A binder to this site on the lysine N-acyltransferase MbtK, from Actinomycetes, faced a chemical problem: how to grip a surface where a helix, neighbouring strands and loops presented mostly small or nonpolar side chains, interspersed with polar groups and exposed backbone. Every structure and binding outcome described here was computed, and none was measured in an assay.

Target sequence: MTVYTRQDPRLGAFSLRALDPVADAALLHRWVTHPKAVFWQMTDADPAAVTAEYQRIAAHPHHDAYLGLWRGTPTFLAERYDPAHVELVGRYDARPGDVGMHFLCAPTDTPVAGFTQAVITTVLAWLFADPAVRRVVVEPDVRNTAVHALNAAVGFTVVGPVALPGKTALLSTCTRERFRAATGHPEGPAA

Starting minibinder, 64 residues: SEERRRELLEEFKELLRLYKEGNPSDAQKKIYAEQILDFYKKKSDDPELLEEMLQYAKEQGFLN

Co-folded model of the target and the binder:
């Protein structure tokens, strides 16, 4: 069941559906264990561990995972979480309307220019389509060099370094206003 | 305090060092350093510390 669709001006249709931890397990395992997914911190997981992790997320009241599709083909994973309850508890000045986000693009031998920017733009547009969402929070590993420039391009600003399990993260936030200004994206009703 | 000043400077240097480990392009370095300096400008009103951070970023090839 599709929960969101966006037409990218250049790349066409992107969509999201809820992740099925069992039906999607093989493709998730391939993506999260790929060497390019080192910052997802699951490269050593076996298939049962991947299924169990995403079953835990699906049962969690404050964390959800979604499968992203480009032109009908699975190509990315997106997660949303409540930073007042998971991952960032006590780590920053949380505000009402904050939502945490992770995303991971599938590995590919045929990279497409601007694809990852279209993916993060789709995920942000989806999150901001909910009028209760006022600010998106991300905690990328400092060493993940490409993501920091990407975050800047779509409207994130740095809040500060934070120590998390297995990484030093550069905590960053993006308001609805900054997203619109950076991308020109028309969003749904203002909150 | 002088101890707080040293902590902020070492934190800044570590953030740049960790970023370099990912082999960023010159364009990526510039964007990152500008974001980090903007954060420290909000965190500290010590102009000598901020100038020292700026000089370090230039020395490390993040800025011109």

Two binder helices formed most of the starting interface. Helix 1 lay against target Val142, Thr145, His148, Pro161 and Thr168, with a salt bridge from binder Glu21 to target Arg143. Helix 2 covered target His148, Ala149, Ala152, Leu170 and the strand from Val158 to Pro161. Each variant was made from, and compared with, the best design so far, called the parent sequence. All mutations were in the binder.

## Variant 1: p.Ile36Leu

Ile36, in helix 2, packed against target Val158 and Leu170. The predicted consequence of p.Ile36Leu was stronger binding, and this variant became the parent sequence. Leu36 touched only Leu170, but binder Gln35 gained a hydrogen bond to the backbone of target Phe156. Leucine branches farther from the main chain than isoleucine, which may have let the helix settle more favorably.

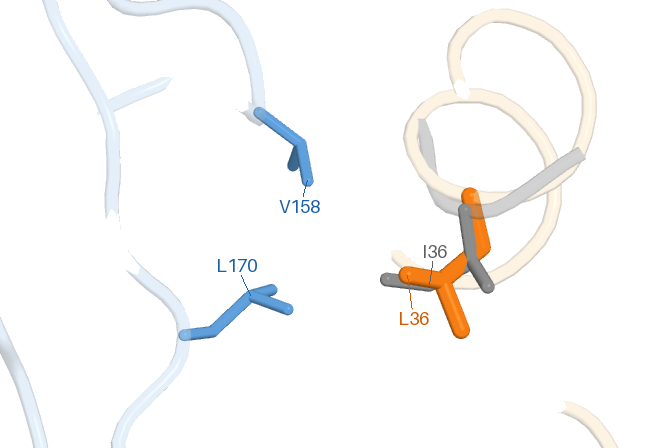
The p.Ile36Leu site beside target Val158 and Leu170, with the old side chain gray, the new one orange and target residues blue. The close-ups each come from a single predicted structure, whose polar contacts are dashed; only those that persist from model to model count as bonds in the text.

## Variant 2: p.Leu18Pro + p.Gln28Leu

Leu18, in helix 1, contacted target Val142 and Thr168, while Gln28, in helix 2, rested on target Thr145. The computed verdict on p.Leu18Pro + p.Gln28Leu was much worse, and no reliable binding arrangement emerged. Proline lacks the amide hydrogen needed for helical hydrogen bonding and was the likelier culprit, although the two effects were not separated.

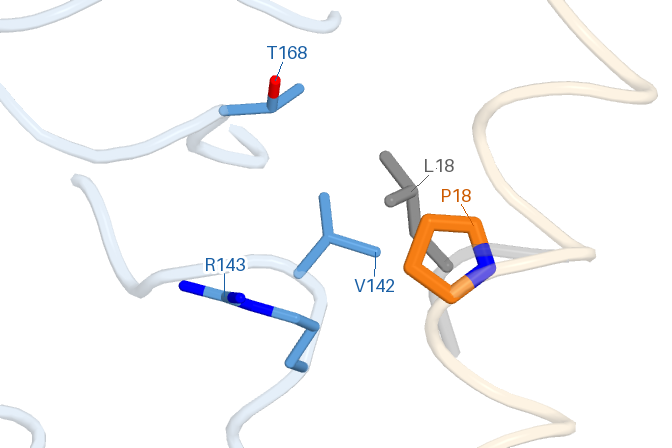
The p.Leu18Pro site near target Val142, Arg143 and Thr168, with the variant laid onto the parent's pose.

## Variant 3: p.Leu15Pro

Leu15, in helix 1, lay against target Pro161. Compared with the parent sequence, p.Leu15Pro was predicted to bind far more weakly. The binder could not be placed with confidence, probably because proline both removed a nonpolar arm and distorted the helix carrying other contact residues.

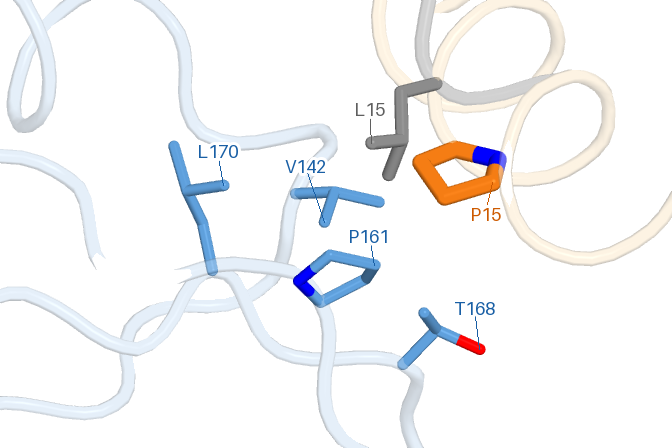
The p.Leu15Pro site with target Val142, Pro161, Thr168 and Leu170.

## Variant 4: p.Asn23Asp

Asn23, in the loop between the helices, only grazed target Thr145. For modelled complex formation, p.Asn23Asp made essentially no difference, and the parent sequence was retained. Asp23 made the same marginal contact, suggesting that a similarly shaped but charged residue was tolerable at this edge.

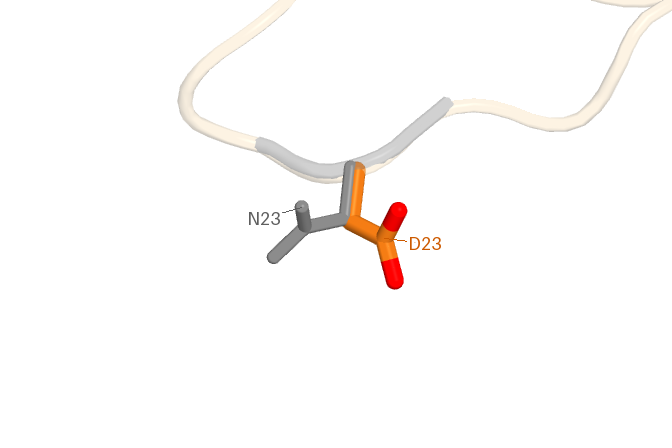
The p.Asn23Asp site, with no target residue close enough to be drawn.

## Variant 5: p.Glu11Ile + p.Glu21Arg

Both glutamates belonged to helix 1, Glu11 touching target Pro161 and Glu21 touching target Arg143. Together, p.Glu11Ile + p.Glu21Arg appeared to hurt predicted binding severely, leaving no credible docked structure. Arginine at position 21 could have turned attraction to Arg143 into repulsion, but isoleucine, a poorer helix former than glutamate, may also have contributed.

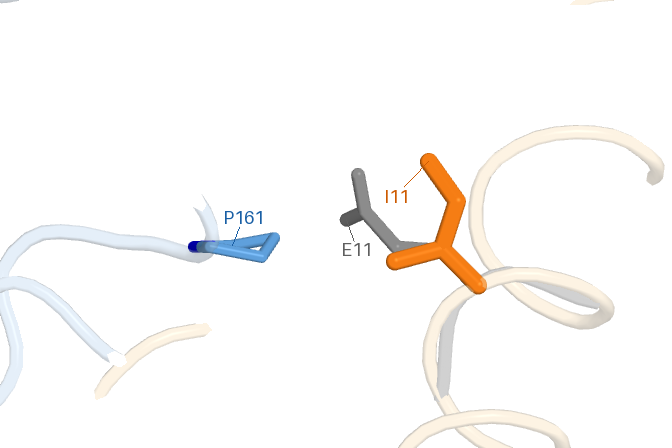
The p.Glu11Ile site beside target Pro161, with the variant superposed on the parent's pose.

## Variant 6: p.Tyr40Phe

Tyr40, in helix 2, just reached target Pro161. The computed consequence of p.Tyr40Phe was greatly weakened binding. Phe40 held no persistent contact with the target. Losing so faint a contact did not explain so large a penalty for removing one hydroxyl group.

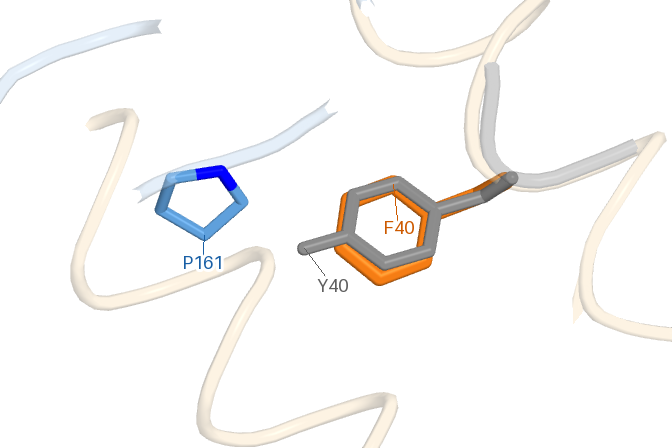
The p.Tyr40Phe site beside target Pro161.

## Variant 7: p.Tyr19Phe + p.Phe39Glu

Tyr19, in helix 1, packed against target Val142, Thr145 and His148 and hydrogen-bonded to the Thr145 backbone. Phe39, in helix 2, covered target Val158, Val159 and Gly160. The prediction for p.Tyr19Phe + p.Phe39Glu was far worse.

Phe19 kept only the packing against Thr145 and His148, and Glu39 touched only Val159. Binder Gln35 also left target Ala152, and binder Leu36 left target Leu170. A carboxylate is costly to strip of water against a nonpolar strand, so Glu39 plausibly unsettled helix 2, though this pair alone could not establish that.

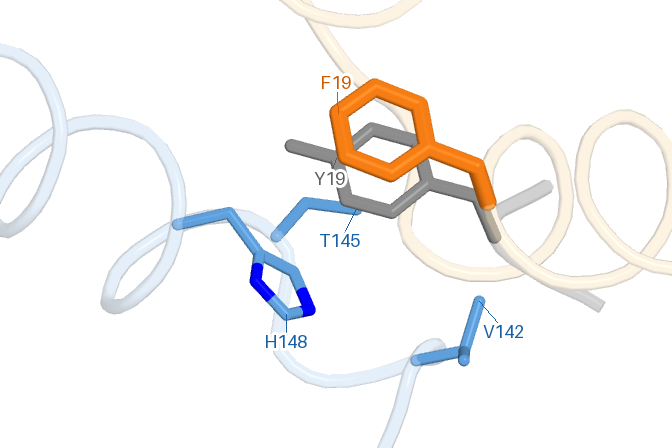
The p.Tyr19Phe site in variant 7, with target Val142, Thr145 and His148.

## Variant 8: p.Tyr19Phe + p.Phe39Trp

The same positions were changed again: Tyr19 by the target helix and Phe39 over the target strand. The p.Tyr19Phe + p.Phe39Trp variant was expected to bind about as well as the parent sequence, which stayed in place.

Phe19 lost the hydrogen bond but kept all the tyrosine's packing partners, Trp39 covered the same strand residues, and binder Gln28 gained a hydrogen bond to target Thr145. Since both variants carried Phe19, this comparison pointed to glutamate as the main liability in variant 7.

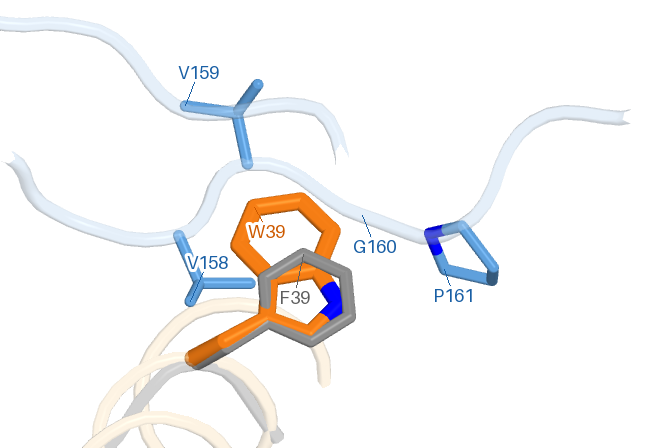
The p.Phe39Trp site over target Val158, Val159, Gly160 and Pro161.

## Variant 9: p.Gln28Arg + p.Gln35Glu

In helix 2, Gln28 touched target Thr145, while Gln35 lay against target Ala152 and Val158 and hydrogen-bonded to the backbone of target Phe156. With p.Gln28Arg + p.Gln35Glu, modelled complex formation suffered a large loss.

Arg28 moved to target Ala146 and Ala149, and Glu35 retained only Val158. Binder Tyr19, Ile31 and Tyr32 lost contact with target Val142, Ala149 and His148, respectively. Glutamate cannot donate a hydrogen bond as glutamine does, which offered one explanation, but the long arginine could also have disturbed the fit.

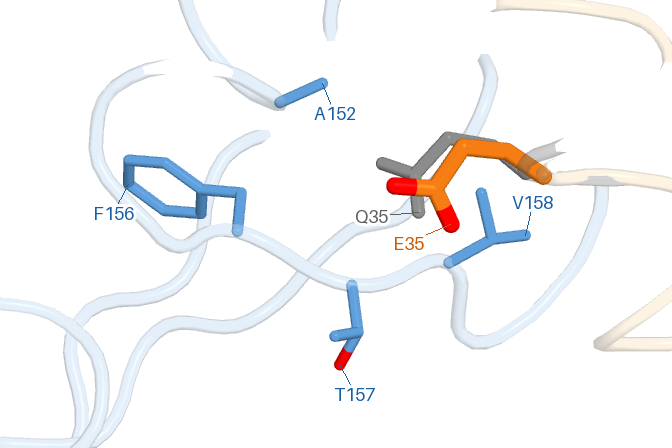
The p.Gln35Glu site with target Ala152, Phe156, Thr157 and Val158.

## Variant 10: p.Leu18Tyr

Leu18 sat against target Val142 and Thr168. In the calculations, p.Leu18Tyr seemed to damage binding badly. Tyr18 contacted target Val142, Arg143 and Thr145, and binder Leu15 reached Val142. However, binder Gln35 lost target Ala152 and its backbone hydrogen bond, and binder Leu36 lost target Leu170. The bulky ring apparently repositioned the binder at the expense of helix 2.

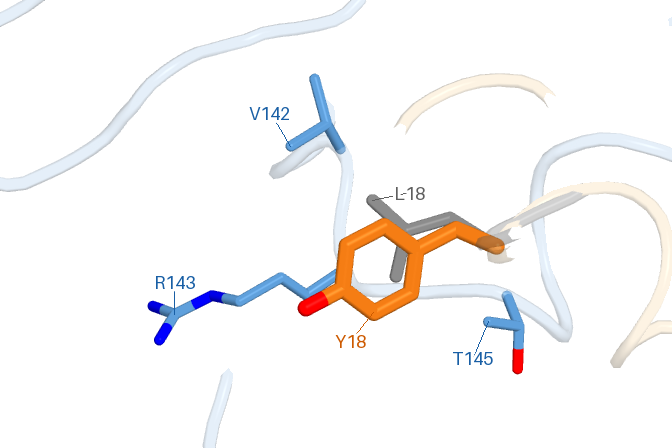
The p.Leu18Tyr site with target Val142, Arg143 and Thr145, the parent binder laid onto the new pose.

## Variant 11: p.Tyr19Phe + p.Gln28Asp

Tyr19 and Gln28 both contacted target Thr145, the tyrosine also hydrogen-bonding to its backbone and touching target Val142 and His148. The predicted consequence of p.Tyr19Phe + p.Gln28Asp was strengthened binding, and both mutations entered the parent sequence.

Phe19 packed against Thr145 and His148, while Asp28 merely brushed target Thr145, Ala146 and Ala149. The backbone hydrogen bonds from binder positions 19 and 35 both disappeared. The contacts therefore did not explain the gain, and neither mutation could be credited alone.

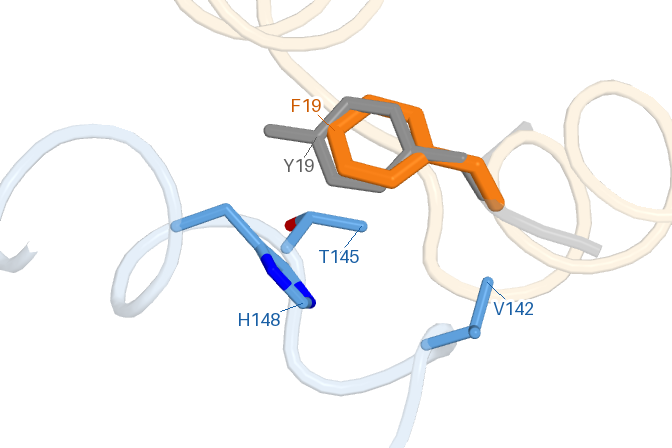
The p.Tyr19Phe site in variant 11, beside target Val142, Thr145 and His148.

## Variant 12: p.Lys43Arg

Lys43, in helix 2, had no consistent contact with the target. The computed call on p.Lys43Arg was much worse. Arg43 made no lasting contact either, yet the binder shifted. Its Leu18 traded target Thr168 for Arg143 and Thr145, its Leu15 reached target Val142, and its Phe19 and Glu21 left Thr145 and Arg143, respectively. Why this charge-conserving mutation moved the binder was unclear.

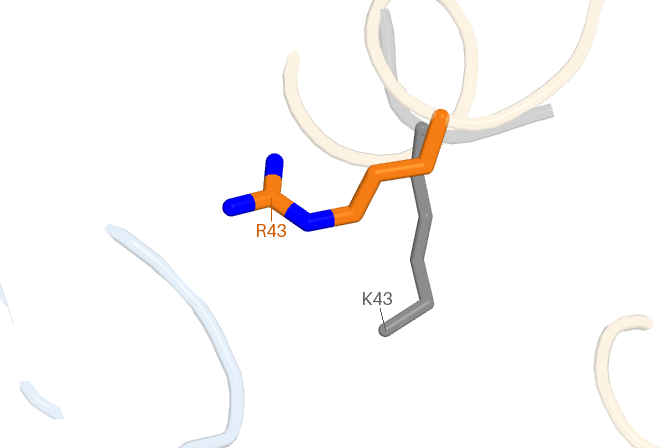
The p.Lys43Arg site, with the parent binder superposed on the new pose and no target residue near enough to draw.

## Variant 13: p.Leu18Glu

Leu18 still packed against target Val142 and Thr168. Relative to the parent sequence, p.Leu18Glu was predicted to bind much less tightly. Glu18 touched Val142 and target Arg143 but lost Thr168. Proximity to a positive charge apparently did not compensate for replacing a fitted hydrocarbon side chain with a carboxylate.

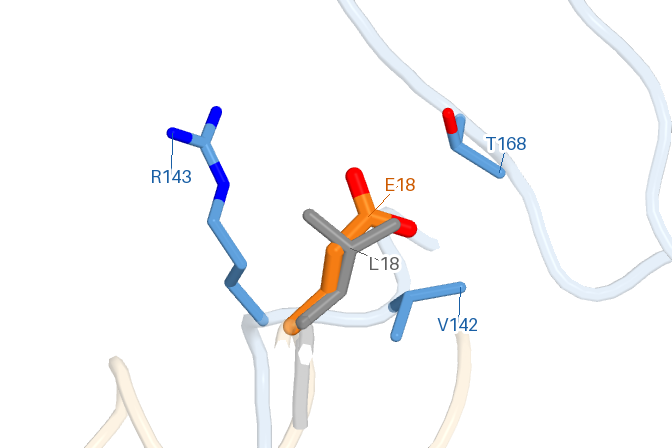
The p.Leu18Glu site with target Val142, Arg143 and Thr168.

## Variant 14: p.Gln35Lys

Gln35 lay against target Ala152 and Val158, between the target's helix and strand. The effect of p.Gln35Lys on computed complex formation was a large loss, and no dependable pose was found. Together with variant 9, this suggested that the largely nonpolar recess suited a neutral amide better than either charge.

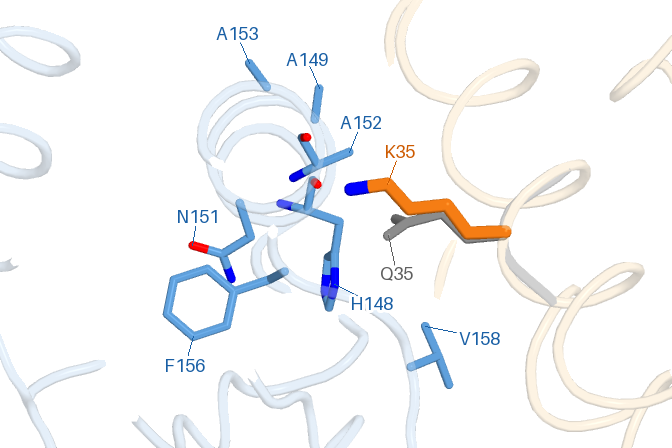
The p.Gln35Lys site among target residues including His148, Ala152, Phe156 and Val158, with the variant laid onto the parent's pose.

## Variant 15: p.Phe19Trp

Phe19 rested on target Thr145 and His148. According to the model, p.Phe19Trp seemed highly detrimental to binding, and the binder's placement became uncertain. This position had accommodated both tyrosine and phenylalanine, so the broader indole ring was probably too large for the space.

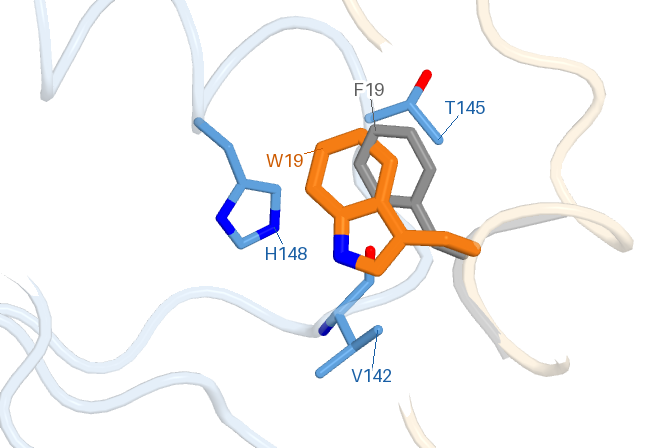
The p.Phe19Trp site near target Val142, Thr145 and His148, with the variant superposed on the parent's pose.

## Variant 16: p.Asp28Gln + p.Tyr32Phe

Asp28 lightly touched target Thr145, Ala146 and Ala149, while Tyr32, one turn along helix 2, contacted target Val142, His148 and Leu170. The modelled consequence of p.Asp28Gln + p.Tyr32Phe was weaker binding.

Gln28 hydrogen-bonded to the Ala149 backbone, and Phe32 packed against target Val158 and Leu170. The binder shifted, its Leu18, Phe19 and Glu21 losing target Thr168, Thr145 and Arg143, respectively. New helix 1 contacts with Val142 and Thr145 apparently did not compensate, and responsibility could not be assigned to either mutation.

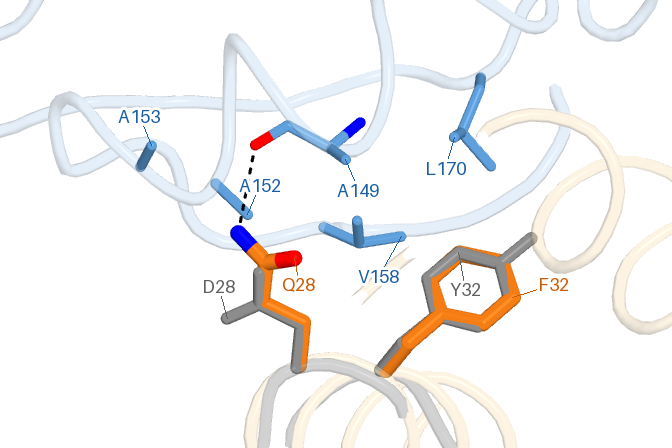
The p.Asp28Gln + p.Tyr32Phe sites with target Ala149, Ala152, Ala153, Val158 and Leu170, the parent binder laid onto the new pose.

## Variant 17: p.Phe39Ala

Phe39 spanned target Val158, Val159, Gly160 and Pro161. The prediction for p.Phe39Ala was better binding, and the variant became the parent sequence.

Ala39 touched only Val158, but binder Leu15 reached target Leu170 and binder Gln35 recovered its hydrogen bond to the target Phe156 backbone. The small, helix-favoring residue may have let the binder sit closer. Aromatic bulk thus appeared tolerable but unnecessary here, and the trouble with glutamate more likely came from its charge than from losing the ring.

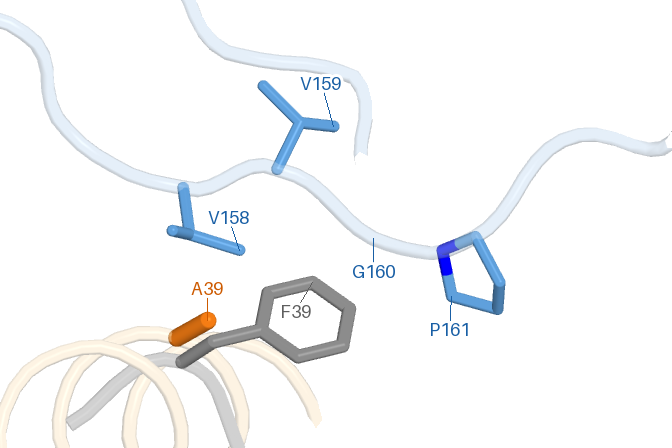
The p.Phe39Ala site over target Val158, Val159, Gly160 and Pro161.

## Variant 18: p.Tyr32Leu

Tyr32 now packed against target His148 and Leu170. The p.Tyr32Leu variant and the parent sequence were predicted to bind about equally, so tyrosine was kept. Leu32 retained only His148. Binder Phe19 gained target Val142, while binder Gln35 lost target Ala152 but gained a hydrogen bond to the target Val158 backbone. These exchanges seemed to balance out.

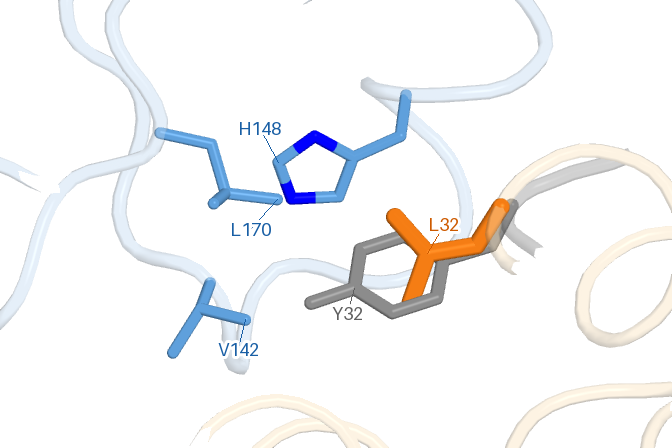
The p.Tyr32Leu site with target Val142, His148 and Leu170.

## What the predictions favored

The best design was variant 17, carrying p.Tyr19Phe + p.Gln28Asp + p.Ile36Leu + p.Phe39Ala. It had a confidently modelled interface and was predicted to bind far better than the starting design.

Final sequence: SEERRRELLEEFKELLRLFKEGNPSDADKKIYAEQLLDAYKKKSDDPELLEEMLQYAKEQGFLN

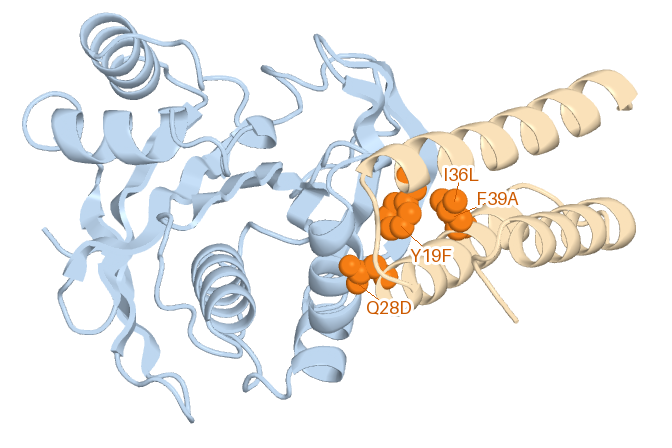
The final complex, with the target pale blue, the binder pale orange and side chains differing from the start shown as orange spheres.

On binder helix 1, the predictions favored moderately sized nonpolar side chains: Leu15 against target Pro161 and Leu170, Leu18 against target Val142 and Thr168, and Phe19 against target Thr145 and His148. Binder Glu21 supplied a salt bridge to target Arg143. Binder Glu11, Pro24 and Ile31 added packing against target Pro161, Thr145 and Ala149, respectively, though none was tested alone.

On binder helix 2, they favored tyrosine or leucine at position 32 against target His148, neutral Gln35 hydrogen-bonded to the target Phe156 backbone, Leu36 against target Leu170, and small Ala39 against target Val158. Asp28 was favored in combination with Phe19. Binder Tyr40 and Lys43 were best left unchanged, for reasons the contacts did not settle, although Lys43 hydrogen-bonded to the target Val159 backbone in the final model.

The predictions disfavored proline in helix 1, tyrosine at binder position 18, tryptophan at 19, and charge at 18, 35 and probably 39. Overall, they favored side chains that let both helices sit on the target together over those that merely enlarged one contact.